Student: The target is the coenzyme F420-dependent NADP oxidoreductase from Galbibacter.

Target sequence: MKPKTITIIGEYENFPQILLEDLIAQDLQLLFISAGQQKDARFIEKFDELETLAELEFISCEKQACWEADVIILYNPSVIQSKILERIREVATQKTILIISTQSTTINFKALLPHSKVIEIQEKEIKEDTLNTYFSLGEKKVSTPLDSH

Starting minibinder: SLVAEVDGKDQKEIVEIMEEFARNNPDADDDLIAVYLEFQRKKKENGGKAAYYQEMILNTEKVITDFLIRKLQ

Here is the predicted structure of the unmutated complex.
């Protein structure tokens, strides 16, 4: 079985640590949009000290990253990223998009992504179980659980 | 440019200019984004007026979002 692919768009350096630790501890493929070699490398250094089961990749093209994704996370999107939504709208069709905002926004993401399952949350609402509340993702630990599914 | 047209005007005037521009130009998005980025830059450069520029950023964001939604039907 292939691990699920999660694409993360936005300034990944500020991505919530609780959520990042939850994602990297799972058997997932994580795609980040490259912010340049130096920034990408500094971000990877964080994982040297963390339990990491996920495979991480940095990709330059948002459309390609979203095409490969099972779930798309938009972190703290701005109106500039609304133009990115025009580019990815077709490849995001019927996919789940989690939008994480640090404060209220006037952007109507459901209207801009009419063919996607859009879930909007505030960063302050994020807890350890946030991903489980909205998605079924990969296995949480290194061991494979035995269950009926 | 739209950035030049709004420069030096008061808040109400700027919002009206942006809204009229968005109504009259089917390709207004890049010009409106340029205004958005200009207010971001001015906020960063002028901490004493940060609250004013933040309000203008939100006003511009709304104009852009409404424009983009209209393009989708």
């Amino acid at each position: 079985m292939k691990p699920k692919t999660i694409t993360i768009i936005g300034e990944y350096e500020n991505f919530p640590q609780i959520l990042l630790e939850d994602l990297i501890a799972q058997d997932l493929q994580l795609l980040f949009i490259s912010a340049g070699q130096q920034k990408d490398a500094r971000f990877i250094e964080k994982f040297d000290e963390l339990e990491t089961l996920a495979e991480l990749e940095f990709i330059s093209c948002e459309k390609q990253a979203c095409w490969e994704a099972d779930v798309i996370i938009l972190y703290n999107p701005s109106v500039i990223q609304s133009k990115i939504l025009e580019r990815i709208r077709e490849v995001a069709t019927q996919k789940t998009i989690l939008i994480i905002s640090t404060q209220s926004t006037t952007i109507n993401f459901k209207a801009l992504l009419p063919h996607s399952k859009v879930i909007e949350i505030q960063e302050k609402e994020i807890k350890e179980d946030t991903l489980n509340t909205y998605f079924s993702l990969g296995e949480k630990k290194v061991s494979t659980p035995l269950d009926s599914h | 440019s739209l950035v030049a047209e709004v420069d030096g005007k008061d808040q109400k005037e700027i919002v009206e200019i942006m809204e009229e521009f968005a109504r009259n130009n089917p390709d207004a998005d890049d010009d409106l984004i340029a205004v958005y980025l200009e207010f971001q830059r001015k906020k960063k450069e002028n901490g004493g007026k940060a609250a004013y520029y933040q309000e203008m950023i939100l006003n511009t964001e709304k104009v852009i979002t409404d424009f983009l939604i209209r393009k989708l039907q």

Tutor: The structures and binding effects discussed here all come from computation rather than measurement.

Student: The first trial is I69->Y, in the binder's fourth helix, where isoleucine rests against target residues N108, A111 and L112. Briefly, what does it do to binding?

Tutor: It impairs predicted binding, so the starting sequence remains the working design. The variant has no reliable placement on the target. The ring may be too bulky, but there are no contacts to confirm that.

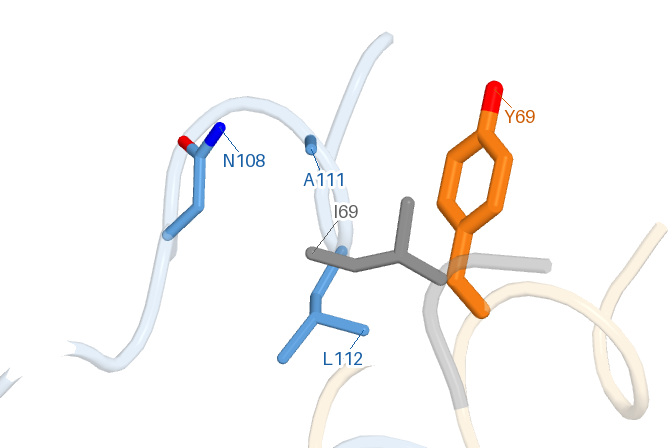
I69->Y, with the old side chain in gray, the new one in orange, and target residues N108, A111 and L112 in blue. The close-ups each come from a single predicted structure, whose polar contacts are dashed; a bond that most other predictions lack is treated as absent in the text.

Student: Binder K12, in the second helix, has no lasting contact with the target. Does K12->E bind more tightly than the working design?

Tutor: No, it is predicted to bind less tightly. No convincing bound arrangement emerges, and the contacts do not explain why this charge reversal hurts.

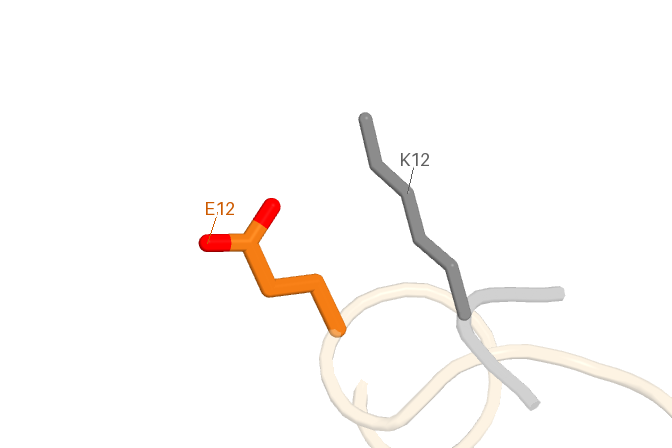
K12->E, laid onto the earlier design's pose, with no target residue near enough to draw.

Student: Binder T65, in the fourth helix, lies against target I107 and N108. Which way does binding move with T65->S?

Tutor: Sharply upward in the prediction, and this becomes the working design. Serine still touches I107 and now hydrogen bonds to the backbone of N108. Shedding the methyl group probably lets the hydroxyl settle against this target loop.

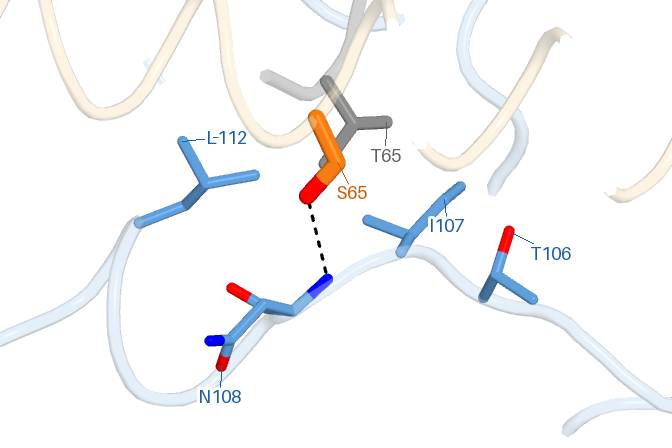
T65->S beside target T106, I107, N108 and L112.

Student: With that serine in place, binder I69 still meets target N108, A111 and L112. Should I69->Y bind worse than the new working design?

Tutor: Yes, it is expected to bind far worse. Again the binder finds no dependable position, which suggests that the serine does nothing to accommodate a ring here.

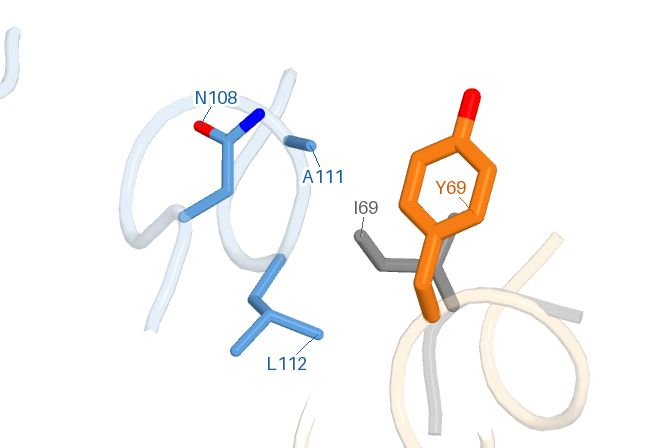
I69->Y beside target N108, A111 and L112.

Student: Binder I64, also in the fourth helix, touches target V79. Is I64->L a gain or a loss?

Tutor: A predicted loss. Leucine touches V79 too, so the contacts alone do not account for it. Perhaps isoleucine's branching fits the space better.

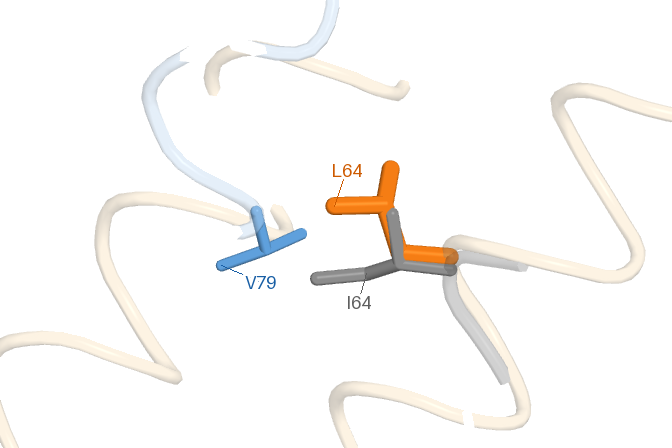
I64->L next to target V79.

Student: Binder D29, in the third helix, has no stable target partner in the working design. What happens with D29->Q?

Tutor: Modelled binding improves, and the replacement joins the working design. Glutamine hydrogen bonds to target S82. Meanwhile binder L72 trades target L112 for E86 and gains a hydrogen bond from its backbone to target R89. The new bonds may help, as may removing a negative charge that sits near E86 in the starting design.

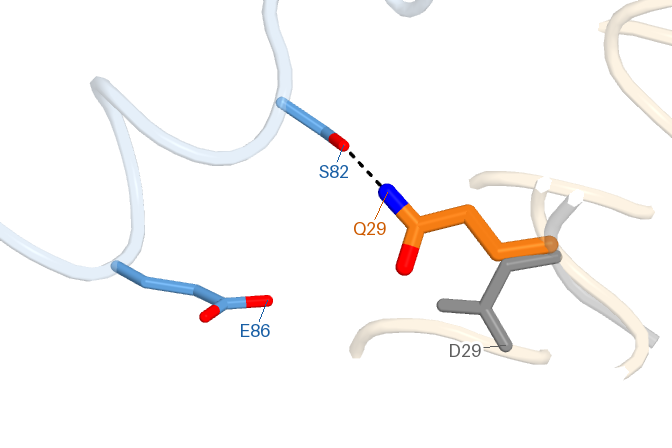
D29->Q with target S82 and E86.

Student: Back at binder I69, which contacts target N108, A111 and L112: briefly, I69->L and binding?

Tutor: It greatly impairs computed binding. Leucine keeps A111 and L112 but loses N108, and the backbone bond from binder L72 to target R89 goes too. Since the two side chains are equal in size, shape seems to matter here.

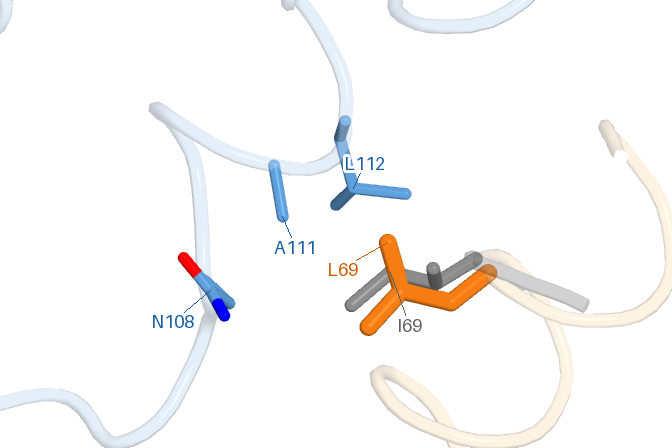
I69->L among target N108, A111 and L112.

Student: Binder I33, in the third helix, leans on target I80. Does I33->V bind more tightly?

Tutor: No, about as tightly in the prediction, so the working design keeps isoleucine. Valine only grazes target V79 and I80, suggesting that close packing at this position contributes little.

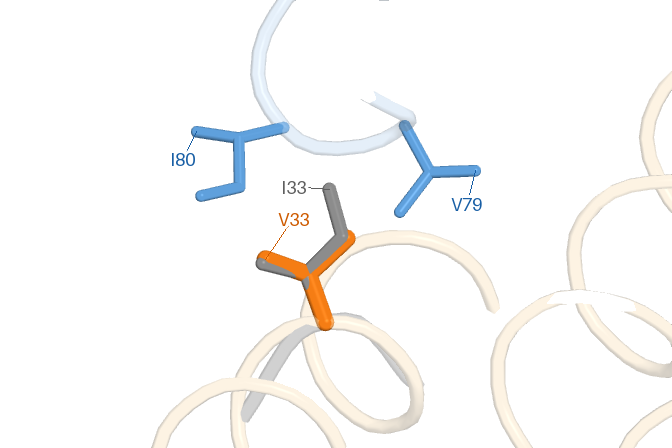
I33->V near target V79 and I80.

Student: Binder S65 touches target I107 and bonds to the backbone of N108. In which direction does the reversal S65->T take binding?

Tutor: Downward: predicted binding deteriorates greatly. Threonine touches both residues but lacks the hydrogen bond, and binder I69 loses contact with N108. That supports the idea that the extra methyl gets in the way.

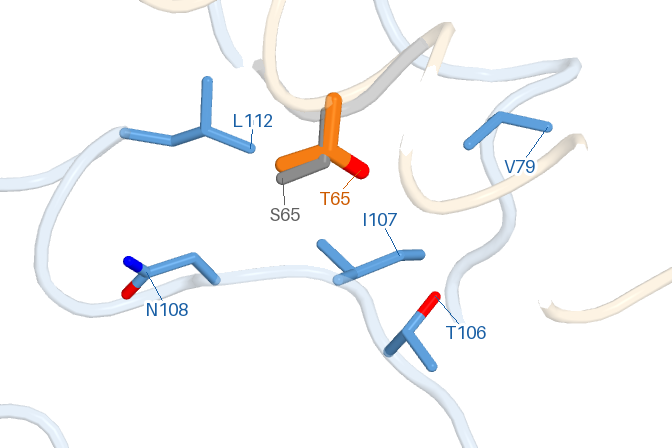
S65->T with target V79, T106, I107, N108 and L112.

Student: Starting from the same serine and its contacts with target I107 and N108, should S65->H bind worse than the working design?

Tutor: Yes, far worse, as modelled. Histidine keeps the backbone hydrogen bond and touches target I107, N108 and L112. Other contacts appear, including a salt bridge from binder D30 to target K83. However, binder L58 loses its backbone bond to target T106, and binder I69 loses N108. The larger side chain probably shifts the helix out of its fit with the loop.

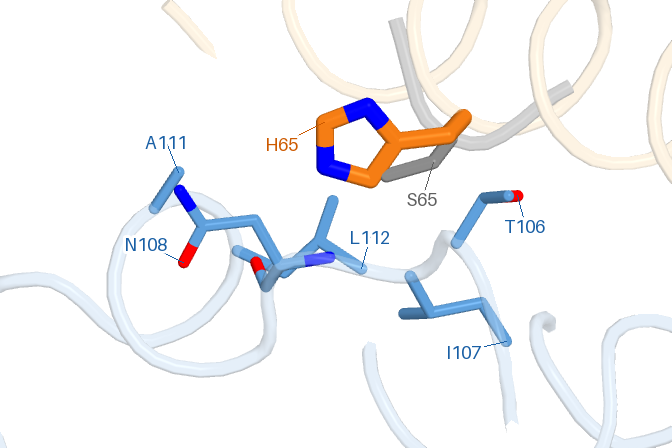
S65->H with target T106, I107, N108, A111 and L112.

Student: Binder N59 is in the fourth helix but makes no consistent target contact. Is N59->K a gain or a loss?

Tutor: A wash in the prediction, so it is not carried forward. Lysine finds no steady partner either. Binder L72 loses its contacts with target E86 and R89, apparently at little cost.

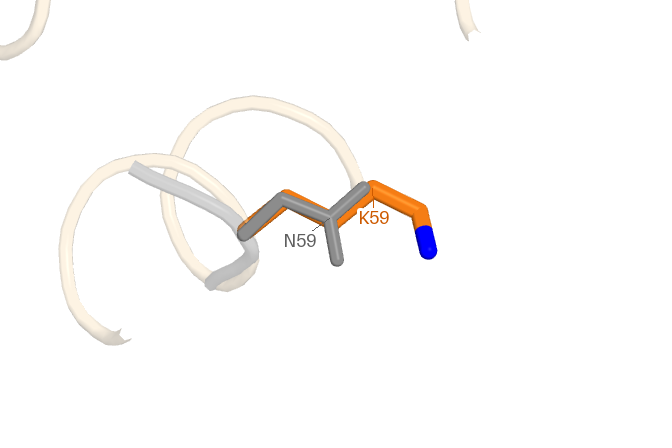
N59->K, with no target residue close enough to show.

Student: Binder Y36, in the third helix, covers target V79 and I80. What happens if we go with Y36->R?

Tutor: Predicted binding gets much weaker. Arginine hardly reaches that pair, and among other shifts, binder E61 loses its hydrogen bonds to target T106. A flexible, charged side chain is probably a poor substitute for a broad ring on this hydrophobic patch.

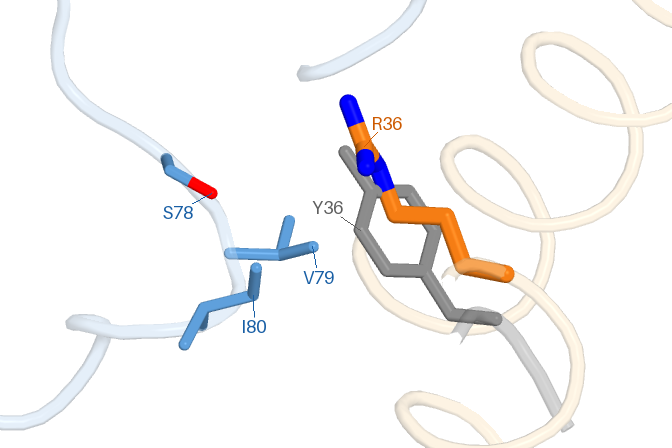
Y36->R beside target S78, V79 and I80.

Student: Binder E61, in the fourth helix, hydrogen bonds to target T105 and T106, including the T106 backbone, and rests against T105 and I107. Briefly, what is the effect of E61->S?

Tutor: It impairs modelled binding. Serine merely brushes target V79 and T106, while binder L72 exchanges target E86 and R89 for L112. Serine is likely too short to replace a carboxylate that accepts hydrogen bonds along the loop.

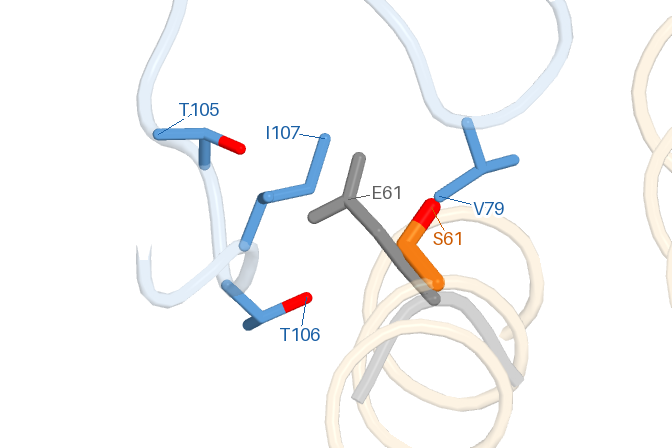
E61->S with target V79, T105, T106 and I107.

Student: Returning to binder S65, which sits against target I107 and bonds to the N108 backbone, does S65->N bind more tightly?

Tutor: No, much less tightly by prediction. Asparagine keeps the bond but loses I107. Binder L58 parts from target T106 and binder I69 from N108, despite new contacts with target K83 and V79 elsewhere. As with histidine, the hydrogen bond seems insufficient when the side chain is too large.

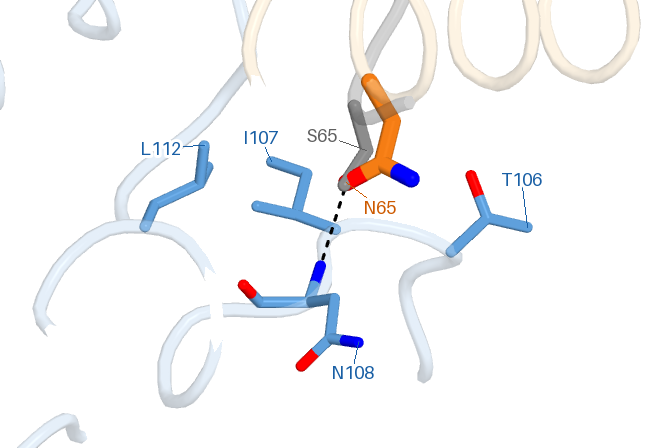
S65->N beside target T106, I107, N108 and L112.

Student: Binder L58, in the fourth helix, nestles against target T105 and T106, and its backbone hydrogen bonds to T106. Which way does binding go with L58->I?

Tutor: Steeply downward in the computation. Isoleucine makes only glancing contact with T106. Branching next to the backbone may keep it from lying across the threonines as leucine does.

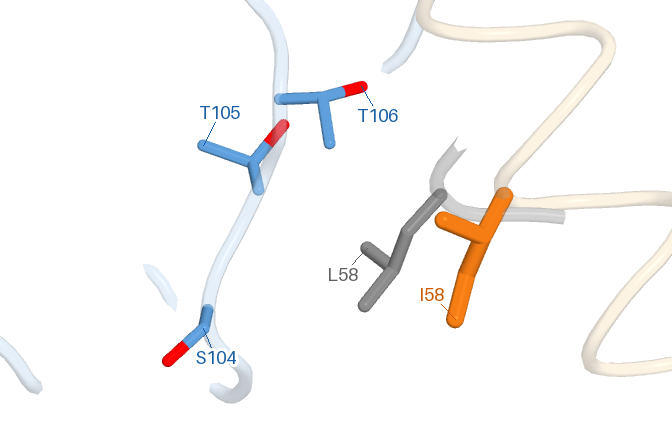
L58->I near target S104, T105 and T106.

Student: For that same leucine on target T105 and T106, should L58->K bind worse than the working design?

Tutor: Yes, it is predicted to be far worse. Lysine keeps the backbone bond to T106 and adds a hydrogen bond to target S104, but gives up the packing on both threonines. The polar contact apparently cannot repay that loss.

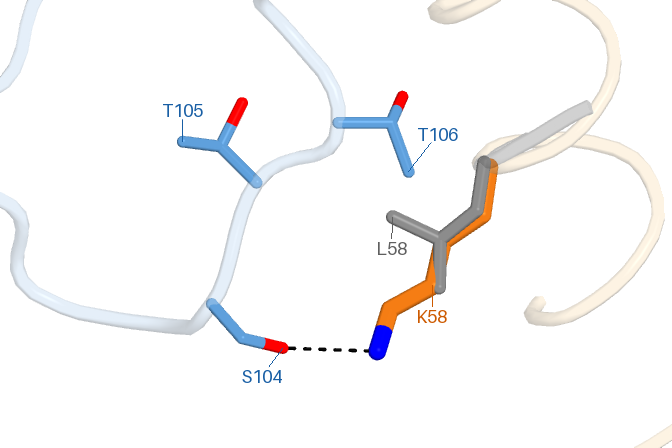
L58->K near target S104, T105 and T106.

Student: Binder L72, near the end of the fourth helix, touches target E86 and bonds through its backbone to target R89. Is L72->W a gain or a loss?

Tutor: A predicted gain, and it enters the working design. Tryptophan keeps the backbone bond and spreads over target S82, L85, E86, R89 and L112. Its large ring probably buries more of this helical surface, including both leucines.

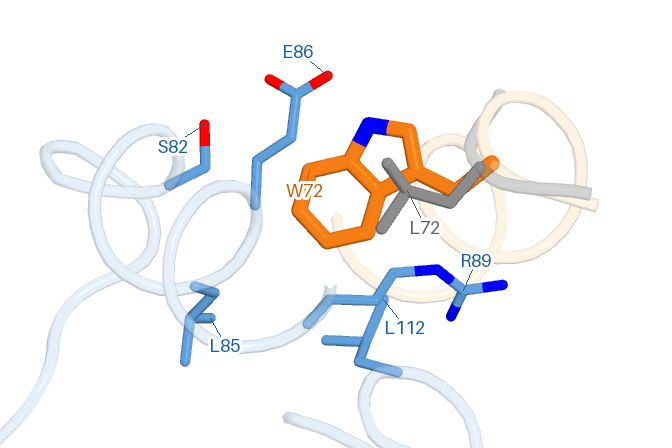
L72->W among target S82, L85, E86, R89 and L112.

Student: With tryptophan in place, binder S65 still meets target I107 and the N108 backbone. What happens with S65->R?

Tutor: Computed binding gets much weaker. No trustworthy complex emerges, so the new contacts are unknown, but crowding would fit the other larger residues tried here.

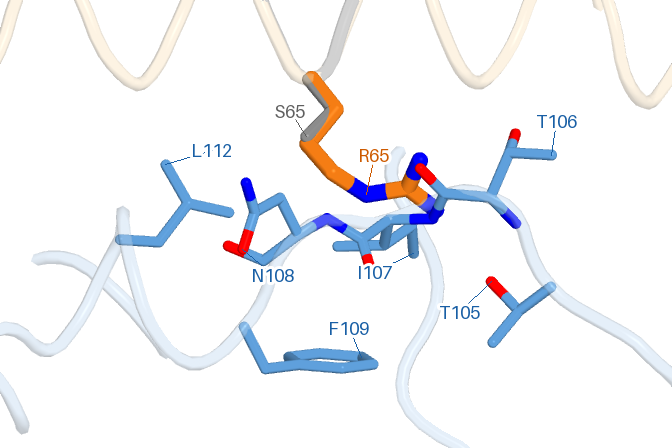
S65->R, laid onto the earlier design's pose, with target T105, T106, I107, N108, F109 and L112.

Student: Binder L58 still lies on target T105 and T106, with its backbone bond to T106. Briefly, what does L58->K do in this working design?

Tutor: It again greatly impairs predicted binding. Lysine bonds to target S104 and keeps both the backbone bond and the packing with T106, but loses T105, while binder S65 loses target I107. Leucine's fit across both threonines may help seat the helix.

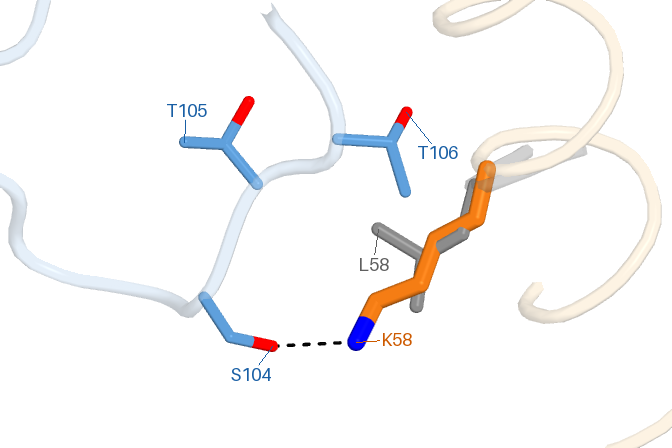
L58->K with target S104, T105 and T106.

Student: Which design comes out best overall?

Tutor: The one carrying D29->Q + T65->S + L72->W. It is predicted to bind far better than the start, with a confidently modelled interface.

Final sequence: SLVAEVDGKDQKEIVEIMEEFARNNPDAQDDLIAVYLEFQRKKKENGGKAAYYQEMILNTEKVISDFLIRKWQ

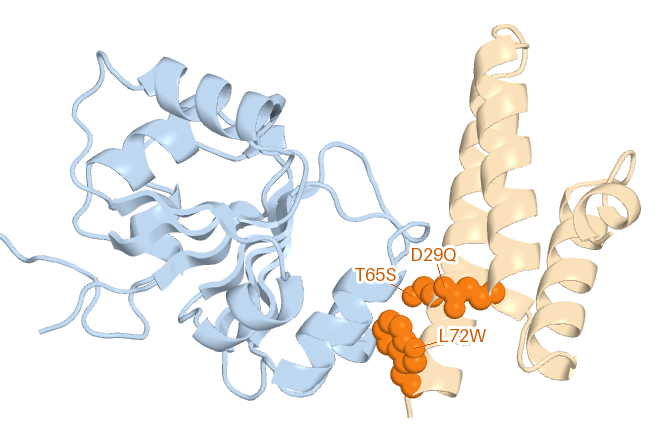
The whole final complex, with the target in pale blue, the binder in pale orange and the side chains that differ from the start as orange spheres.

Student: What does this target want from a binder?

Tutor: The predictions favor a helix fitted closely to the target loop from T105 to N108. On the binder, that means leucine at 58 to cover the threonines, glutamate at 61 to hydrogen bond with them, and a small serine at 65 to reach the loop's backbone. Isoleucine is preferred at 64, against target V79, and at 69, against target N108, A111 and L112.

Around that core, they favor binder Y36 over target V79 and I80, with binder I33 and L37 also touching I80. Valine serves about as well at 33, and 37 is untested. Toward the target helix bearing S82 and E86, they favor a neutral hydrogen-bonding glutamine at binder position 29 and a broad tryptophan at 72.

They argue against anything larger than serine at 65, tyrosine at 69, a short serine at 61, and long positive side chains at 36 or 58. Even exchanging leucine and isoleucine weakens predicted binding at 58, 64 and 69, and K12->E shows that a replacement away from the interface can also carry a predicted cost.